# Tuning a minibinder against a DUF2147 domain

The binder covers a stretch of strands and neighboring loops on a DUF2147 domain-containing protein from Marinilabiliaceae, a surface that mixes hydrophobic side chains with lysines and aspartates.

Target sequence: MKKYLLSFALLLFTLASFGQKNTRIIGTWLTQDGDSKVSISQDADGTFVGQIIWLKNPTEENGSHKLDKHNPDEDLQKRKIIGLNILERFTYNDDEGEWTNGTIYDPKSGNTYKCYMWFDGNPNKLQVKGYIGFSLIGKKVSWTRVVGDA

Starting binder, 94 residues: MKKKLTKKQKEFEKISEEALKLIDENGEEEAEKIVEDYLYALKKNTDLDITEDGIEYLKEFFRKNKKKGNPREGMEKLIKFLRKFQYIIQLPYN

Structure prediction before any mutation:
């Protein structure tokens, strides 16, 4: 009887974990061109955020770290690119199977775009679409899950 | 300050240049089909994500943004409009 109680508790735990559709996006993601890695996590308020944790080329030609120098807020221009939160305030829309309502910040241009993200049947390939105004026309990139990265 | 186009940005410019040639070679009567073929080629070969409603919107954009008998003007404006999307989500900071 106690063996079956422990097995039943493990089954309940796995069923609860399986029901967490919105957490599939959590992980480390290699951007489409292979030049950066973004760590997606869930914030305390339940929204999803993404942080640049790695750059292929983290320094300028003079050896100094790449900075957020195109940020429209001059007070933020001296922060390093590594460590920036670039995905912010995403919520999971269960009806559409998408992470929506969020934005993506592009430190190369200093611009912020509306954004949504989804999977097309491969849990290791995250589709990311940014747009201006309405979503009929945008840019879609695919990010690849980094396996074994803690 | 851009040093080099990505592979997908190069593909966008190549497909756009080919579409301008077709517009110049075929004139206004063929222009709507050339625009439609151009948009589907971009969907297939670049990072642009254009819905079916987006296709119809962009065909109307082409029609609205040219003088009669000047389909090249419409295509140039369409290319300029779509080019800006090649530079959003550049997240690999190179």
């Amino acid at each position: 009887m106690k063996k079956y109680l422990l097995s039943f508790a493990l089954l309940l735990f796995t069923l609860a974990s399986f029901g967490q559709k919105n957490t599939r996006i959590i992980g480390t993601w290699l951007t489409q061109d292979g030049d950066s890695k973004v760590s997606i996590s869930q914030d305390a308020d339940g929204t999803f955020v993404g942080q640049i944790i790695w750059l292929k080329n983290p320094t300028e030609e003079n050896g100094s770290h790449k900075l957020d120098k195109h940020n429209p807020d001059e007070d933020l221009q001296k922060r390093k690119i590594i460590g920036l939160n670039i995905l912010e305030r995403f919520t999971y829309n269960d009806d559409e199977g998408e992470w929506t309502n969020g934005t993506i910040y592009d430190p190369k241009s200093g611009n912020t775009y509306k954004c949504y993200m989804w999977f097309d049947g491969n849990p290791n390939k995250l589709q990311v679409k940014g747009y201006i105004g309405f979503s009929l026309i945008g840019k879609k990139v695919s990010w690849t899950r980094v396996v074994g990265d803690a | 300050m851009k040093k080099k186009l990505t592979k997908k940005q190069k593909e966008f410019e190549k497909i756009s240049e080919e579409a301008l040639k077709l517009i110049d070679e075929n004139g206004e009567e063929e222009a709507e089909k050339i625009v439609e073929d151009y948009l589907y080629a971009l969907k297939k070969n670049t990072d642009l994500d254009i819905t079916e409603d987006g296709i119809e919107y962009l065909k109307e954009f082409f029609r609205k943004n040219k003088k009669k008998g000047n389909p090249r003007e419409g295509m140039e404006k369409l290319i300029k409009f779509l080019r800006k999307f090649q530079y959003i989500i550049q997240l690999p900071y190179n």

At the outset, the binder's loop around Asp49 makes backbone hydrogen bonds with the target, its third and fourth helices rest on target Ile137, and its C-terminal tail reaches across target Ile104 toward target Lys66. Each mutant is built on the running best and compared with it. All structures and effects come from computation, and none has been measured in an experiment.

## Mutant 1: Tyr57Asn and Ile89Phe

Next to the running best, here the starting design, this variant is predicted to bind far worse. Tyr57 had packed against target Phe134 and Ile137, and Ile89 against target Ile104 and Val141. The mutant cannot be placed reliably on the target, so its new contacts are unknown. The starting design stays.

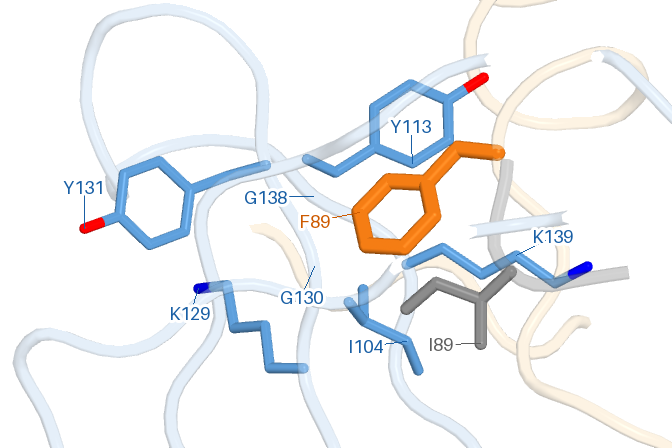
Ile89Phe laid onto the earlier pose near target Ile104, Tyr113 and Lys139, with the old side chain gray, the new one orange and target residues blue. Each close-up shows one of several predicted models, with close polar atoms joined by dashes; only those that persist from model to model count as bonds in the text.

## Mutant 2: Gln86Asn and Tyr87Arg

For this variant, the predicted affinity improves. The shorter Asn86 keeps the backbone hydrogen bond to target Lys139 and now packs against it too. Tyr87 had only grazed the target, and Arg87 finds no lasting partner. The binder shifts, giving its Asp47 a salt bridge to target Lys139 and moving its tail onto new neighbors. Closer engagement of that lysine may explain the gain, and both mutations enter the running best.

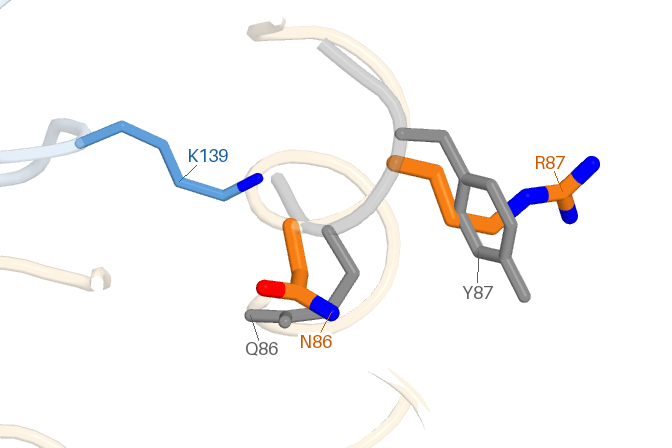
Gln86Asn and Tyr87Arg beside target Lys139, with the old binder laid onto the new pose.

## Mutant 3: Leu48Pro and Tyr57Asn

With these mutations, the complex is predicted to form far less readily, and no dependable pose emerges. Leu48 had only brushed the target, but proline could distort a loop that binds through its backbone. Asparagine also removes the ring that lay against target Phe134 and Leu136. Neither mutation is kept.

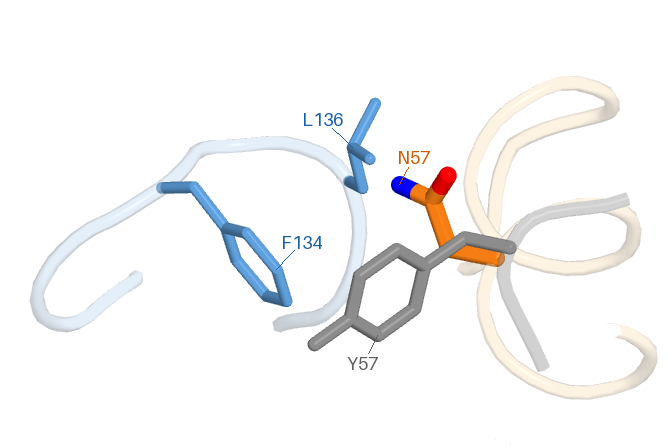
Tyr57Asn laid onto the earlier pose near target Phe134 and Leu136.

## Mutant 4: Phe85Leu and Gln90Asp

Next to the running best, this variant is predicted to bind far worse. Phe85 had covered target Phe134 and Ile137, whereas leucine reaches only Ile137. Position 90 gives up its backbone hydrogen bond to target Tyr113. Thinner hydrophobic cover is a plausible cause, though the two effects cannot be separated. Mutant 2 remains the running best.

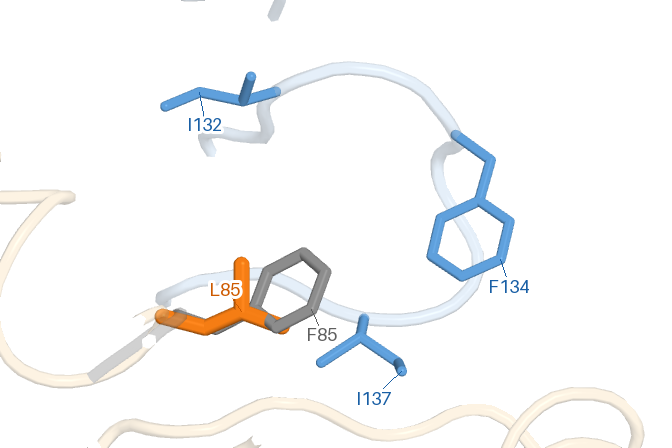
Phe85Leu near target Ile132, Phe134 and Ile137.

## Mutant 5: Ile88Met, Ile89Phe and Leu91Asp

Here the predicted affinity declines. In a shifted pose, Met88 takes over much of Ile89's place by target Tyr113 and Ile132, while Phe89 moves to target Ile104 and Val141. Leu91 had packed on target Lys139, Lys140 and Val141, but Asp91 hardly meets the target. That loss, along with the broken salt bridge from binder Asp47, may outweigh the new packing. The mutant is set aside.

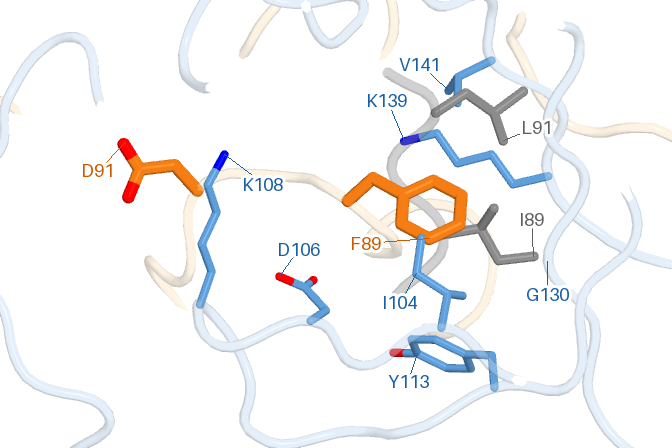
Ile89Phe and Leu91Asp near target Ile104, Lys108 and Val141, with the old binder laid onto the new pose.

## Mutant 6: Ala31Thr, Ile89Phe and Leu91Asp

Upon these changes, the complex is predicted to form far less readily. Position 31, in the second helix, stays clear of the target. The pose shifts, and Phe89 settles against target Ile104, Val128 and Val141. Asp91, however, lands near target Asp33 and Asp35, so hydrophobic packing gives way to probable charge repulsion. Nothing is carried forward.

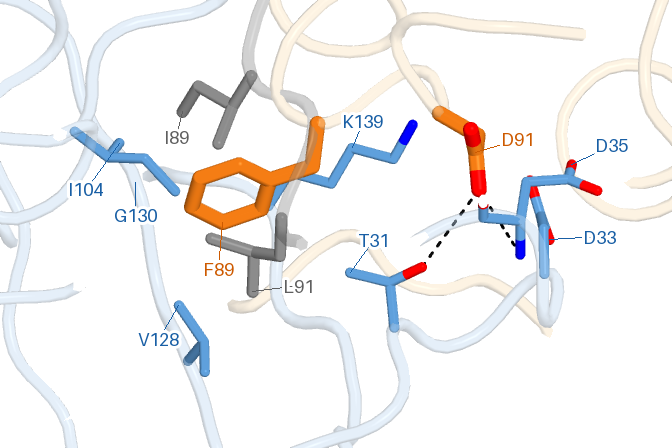
Ile89Phe and Leu91Asp near target Asp33, Asp35, Ile104 and Val128, with the old binder laid onto the new pose.

## Mutant 7: Gly54Ser and Ile88Met

Compared with the running best, this variant is expected to bind far worse. Both residues gain packing, Ser54 on target Leu136 and Met88 around target Tyr113 and Ile132. Yet the binder moves, its Thr51 loses the backbone hydrogen bond to target Leu136, and its Asp47 loses the salt bridge. Added bulk may be dislodging these anchors. Neither change is retained.

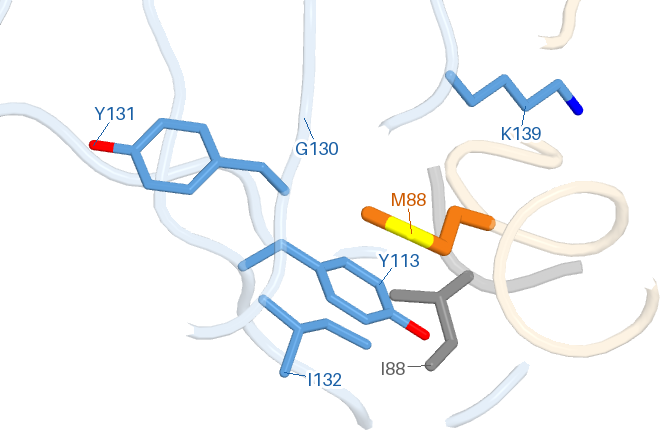
Ile88Met near target Tyr113, Ile132 and Lys139, with the old binder laid onto the new pose.

## Mutant 8: Tyr57Asn and Lys84Asp

For this pair, the predicted affinity falls sharply, and the binder finds no convincing placement. Lys84 had no lasting target contact, while Tyr57 lay on target Phe134 and Leu136. Asn57 has now lost its footing with three different partners, which suggests that a small polar side chain suits this hydrophobic patch poorly. Mutant 2 stands.

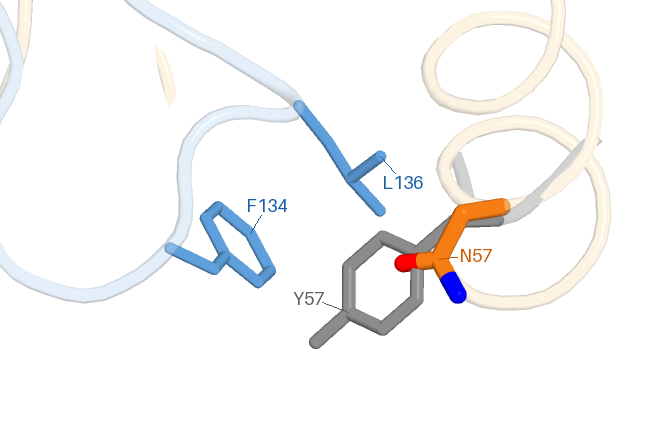
Tyr57Asn laid onto the earlier pose beside target Phe134 and Leu136.

## Mutant 9: Leu48Phe, Phe85Ala and Leu91Gln

With these three mutations, the complex is predicted to form far less readily. Alanine removes the ring that covered target Phe134 and Ile137, glutamine puts a polar group where leucine met target Val141, and Phe48 enlarges a marginal residue. Without a trustworthy pose, the causes remain uncertain. All three are dropped.

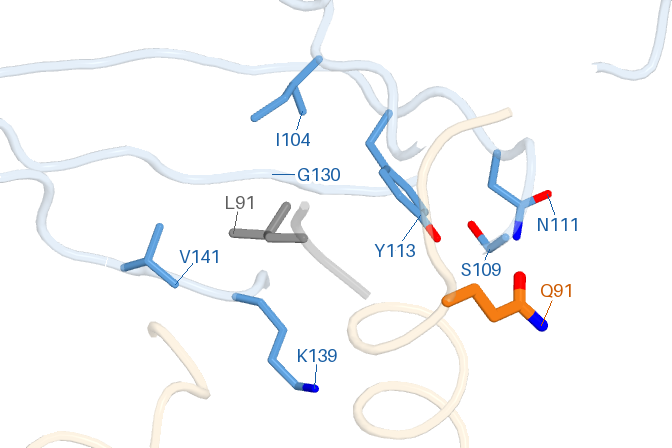
Leu91Gln laid onto the earlier pose near target Ile104, Lys139 and Val141.

## Mutant 10: Lys33Glu, Ile88Met and Tyr93Lys

Next to the running best, this variant is predicted to bind far worse. Binder position 33 remains out of contact. Lys93 forms a salt bridge with target Asp33 but surrenders the tyrosine's packing on target Thr31, Ser36 and Leu55. Met88 again sits by target Tyr113 in a shifted pose that lacks binder Asp47's salt bridge. The new charge pair apparently cannot offset these losses, and the running best is unchanged.

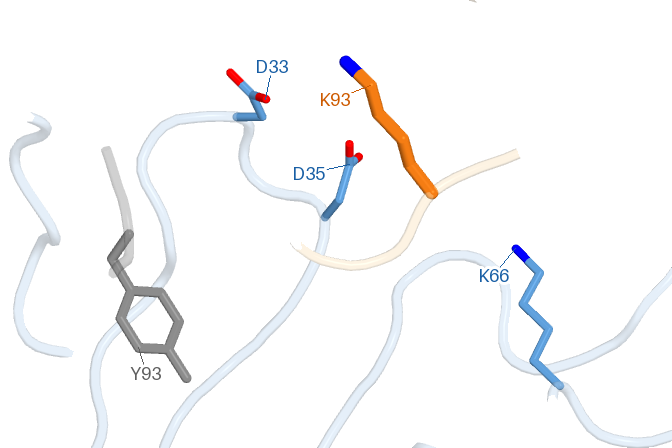
Tyr93Lys near target Asp33, Asp35 and Lys66, with the old binder laid onto the new pose.

## Mutant 11: Asp49Glu, Lys84Asp and Ile89Phe

For this variant, the predicted affinity improves. Glu49 preserves the salt bridge to target Lys129 and the backbone bond to target Gly138, and Asp84 now touches target Ser109. Phe89 leaves Ile89's former site for a hydrophobic pocket lined by target Ile104, Val128, Val141 and Trp143. As the pose shifts, binder Phe85 spreads into the vacated site by target Tyr113 and Ile132.

The two rings seem to fill complementary spaces. Earlier Phe89 mutants also replaced Tyr57 or Leu91, which may have masked a benefit, but no single mutation can be credited. All three join the running best.

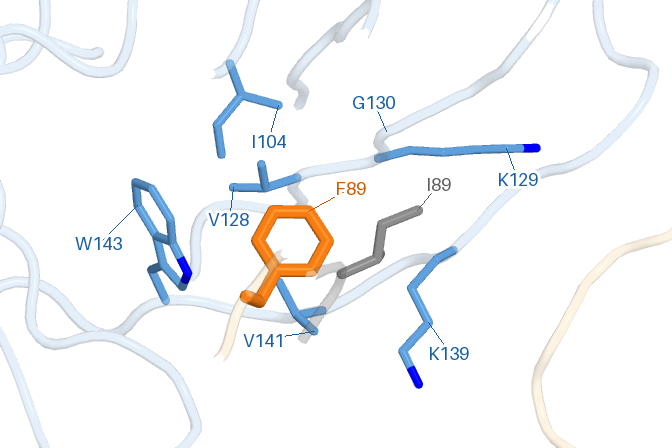
Ile89Phe among target Ile104, Val128, Val141 and Trp143, with the old binder laid onto the new pose.

## Mutant 12: Glu49Ala and Asn94Phe

Upon this double mutation, the complex is predicted to form far less readily, with no reliable pose. Alanine cannot keep the salt bridge to target Lys129, and phenylalanine adds bulk at a terminus that only skimmed target Asp35, Asn57 and Lys66. Either could be responsible, so Mutant 11 stays.

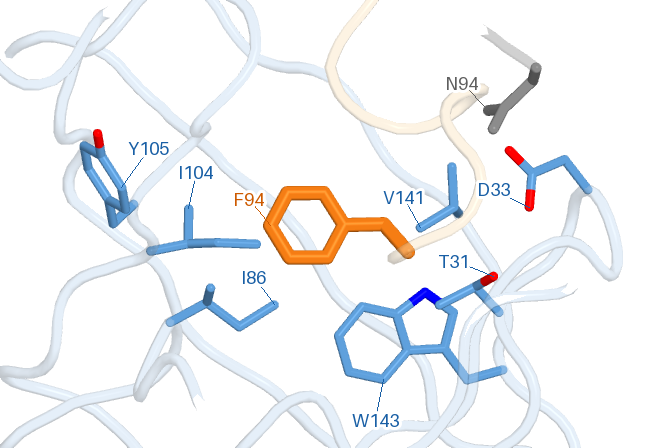
Asn94Phe laid onto the earlier pose near target Thr31, Ile86 and Trp143.

## Mutant 13: Tyr57Lys, Phe85Val and Tyr93Glu

Against the running best, this variant is expected to bind far worse. Lys57 barely reaches target Leu136, where tyrosine also covered target Ile132 and Ile137. Val85 retains only target Ile137 and Gly138 from the ring's broad footprint, and Glu93 loses the backbone bond to target Lys66. The pose shifts and the salt bridges from binder Asp47 and Glu49 break, plausibly because aromatic support is gone. The mutant is discarded.

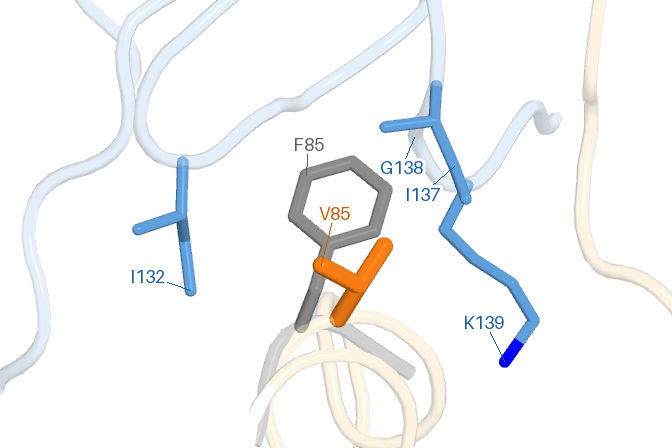
Phe85Val near target Ile132, Ile137 and Gly138, with the old binder laid onto the new pose.

## Mutant 14: Gln90Asp and Pro92Arg

Here the predicted affinity improves. Asp90 keeps the backbone hydrogen bond to target Lys108 and adds packing there, despite lying near the like-charged target Asp33. Arg92 leaves proline's contacts with target Lys66, Ile81 and Lys108 to rest on target Asp35, while binder Tyr93 gains target Ile52 and Ile81. Removing proline may let the tail settle, and arginine suits the acidic surroundings. Asp90 also appeared in Mutant 4, so any benefit from it depends on context. Both mutations are carried forward.

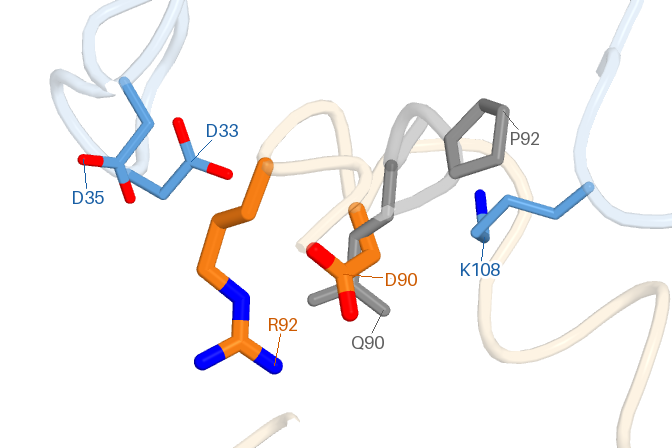
Pro92Arg and Gln90Asp near target Asp33, Asp35 and Lys108.

## Mutant 15: Phe85Tyr, Phe89Ile and Leu91Ile

With these mutations, the complex is predicted to form far less readily, and its geometry is uncertain. Tyr85 adds a hydroxyl to a ring enclosed by target Tyr113, Ile132 and Ile137. Ile89 offers less bulk to the target's Trp143 pocket, and Ile91 reshapes the side chain on target Thr31. Even conservative changes may upset a close fit. Mutant 14 remains the running best.

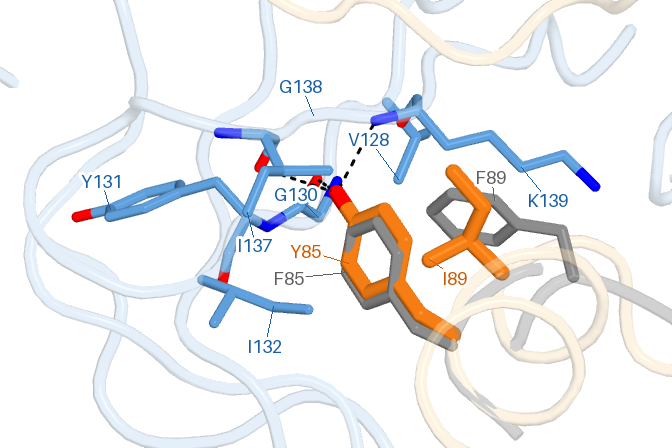
Phe85Tyr and Phe89Ile near target Val128, Gly130, Ile132 and Ile137.

## Mutant 16: Asp37Lys, Phe85Leu and Tyr93Lys

Next to the running best, this variant is predicted to bind worse. Position 37 has no lasting target contact before or after. Leu85 holds part of the phenylalanine's site but loses target Gly130, Tyr131 and Ile132. Lys93 turns to target Glu61, abandoning the tyrosine's packing on target Ile52, Leu55, Ile81 and Pro107. Both replacements appear to leave hydrophobic surface uncovered, and none of the three is kept.

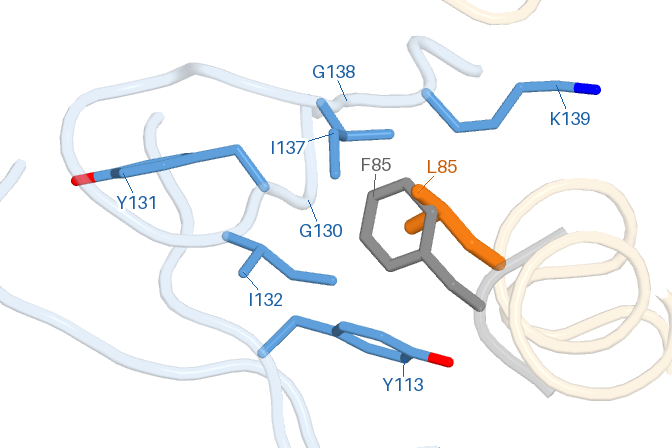
Phe85Leu near target Tyr113, Gly130, Ile132 and Ile137.

## Mutant 17: Phe89Leu and Leu91Lys

For this pair, the predicted affinity drops steeply. Leu89 still meets target Ile104, Val128 and Val141 but no longer reaches Trp143, Lys129 or Lys139. Lys91 trades packing on target Thr31 for a backbone hydrogen bond to target Asp33. Binder Arg87 and Asp90 both lose their backbone bonds to target Lys108, suggesting that the tail as a whole loosens. Mutant 14 holds.

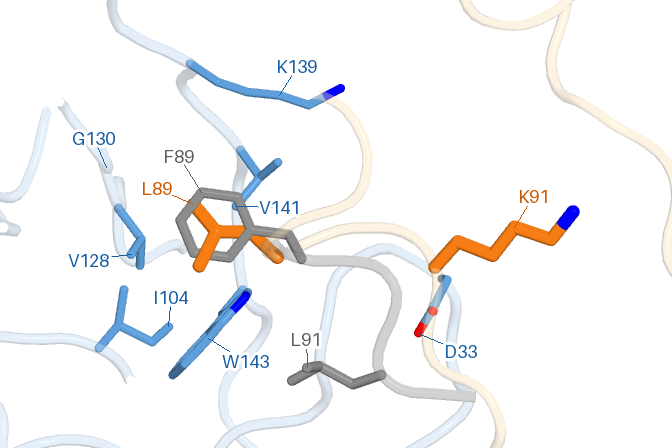
Phe89Leu and Leu91Lys near target Asp33, Ile104, Val141 and Trp143.

## Mutant 18: Asp47Thr, Asp53Glu and Asp90Asn

Upon these changes, the complex is predicted to form far less readily. Thr47 reduces the salt bridge with target Lys139 to a hydrogen bond, and binder Asn86 loses its backbone bond to that lysine. Position 53 still only grazes target Leu136. Asn90 removes the like-charge pairing with target Asp33 but lets go of target Lys108. The weaker hold on the two lysines probably outweighs that relief, and the mutant is not kept.

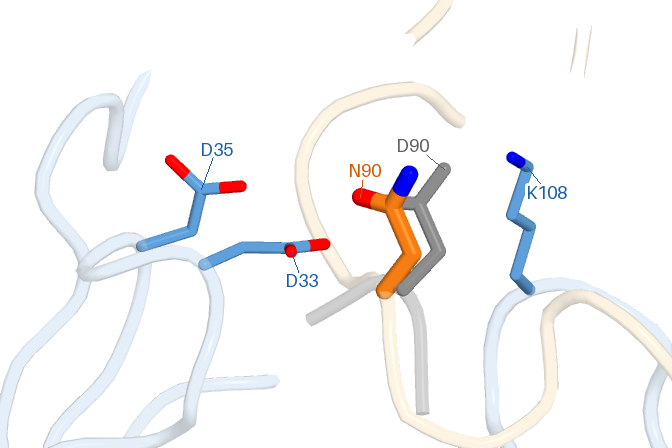
Asp90Asn near target Asp33, Asp35 and Lys108.

## The resulting design

Mutant 14 is the best design overall, carrying Asp49Glu, Lys84Asp, Gln86Asn, Tyr87Arg, Ile89Phe, Gln90Asp and Pro92Arg. Its interface is modelled with confidence, and it is predicted to bind far better than the starting design.

Final binder: MKKKLTKKQKEFEKISEEALKLIDENGEEEAEKIVEDYLYALKKNTDLEITEDGIEYLKEFFRKNKKKGNPREGMEKLIKFLRDFNRIFDLRYN

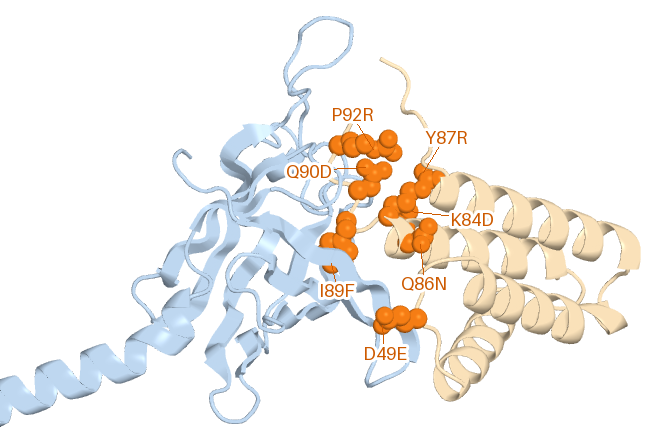
The whole final complex, with the target pale blue, the binder pale orange and side chains that differ from the start as orange spheres.

## What this target wants from a binder

Because mutations were always tested in groups, preferences at single positions are inferences. The predictions favor an aromatic framework: Phe85 between target Tyr113, Ile132 and Ile137, Phe89 in the pocket by target Val128 and Trp143, Tyr57 on target Leu136 and Ile137, and Tyr93 over target Ile52, Leu55 and Ile81.

Around it, they favor acidic side chains at binder positions 47 and 49 for target Lys139 and Lys129, and an undisturbed loop whose backbone pairs with target Leu136 and Gly138. Asn86 holds target Lys139, Arg87 and Asp90 bond to target Lys108 through backbone hydrogen bonds, and Arg92 rests on target Asp35.

The predictions argue against shrinking those aromatic residues or making them more polar, replacing Leu91, especially with a charged residue, and placing methionine at position 88. They favor new contacts that leave the existing packing and lysine anchors in place.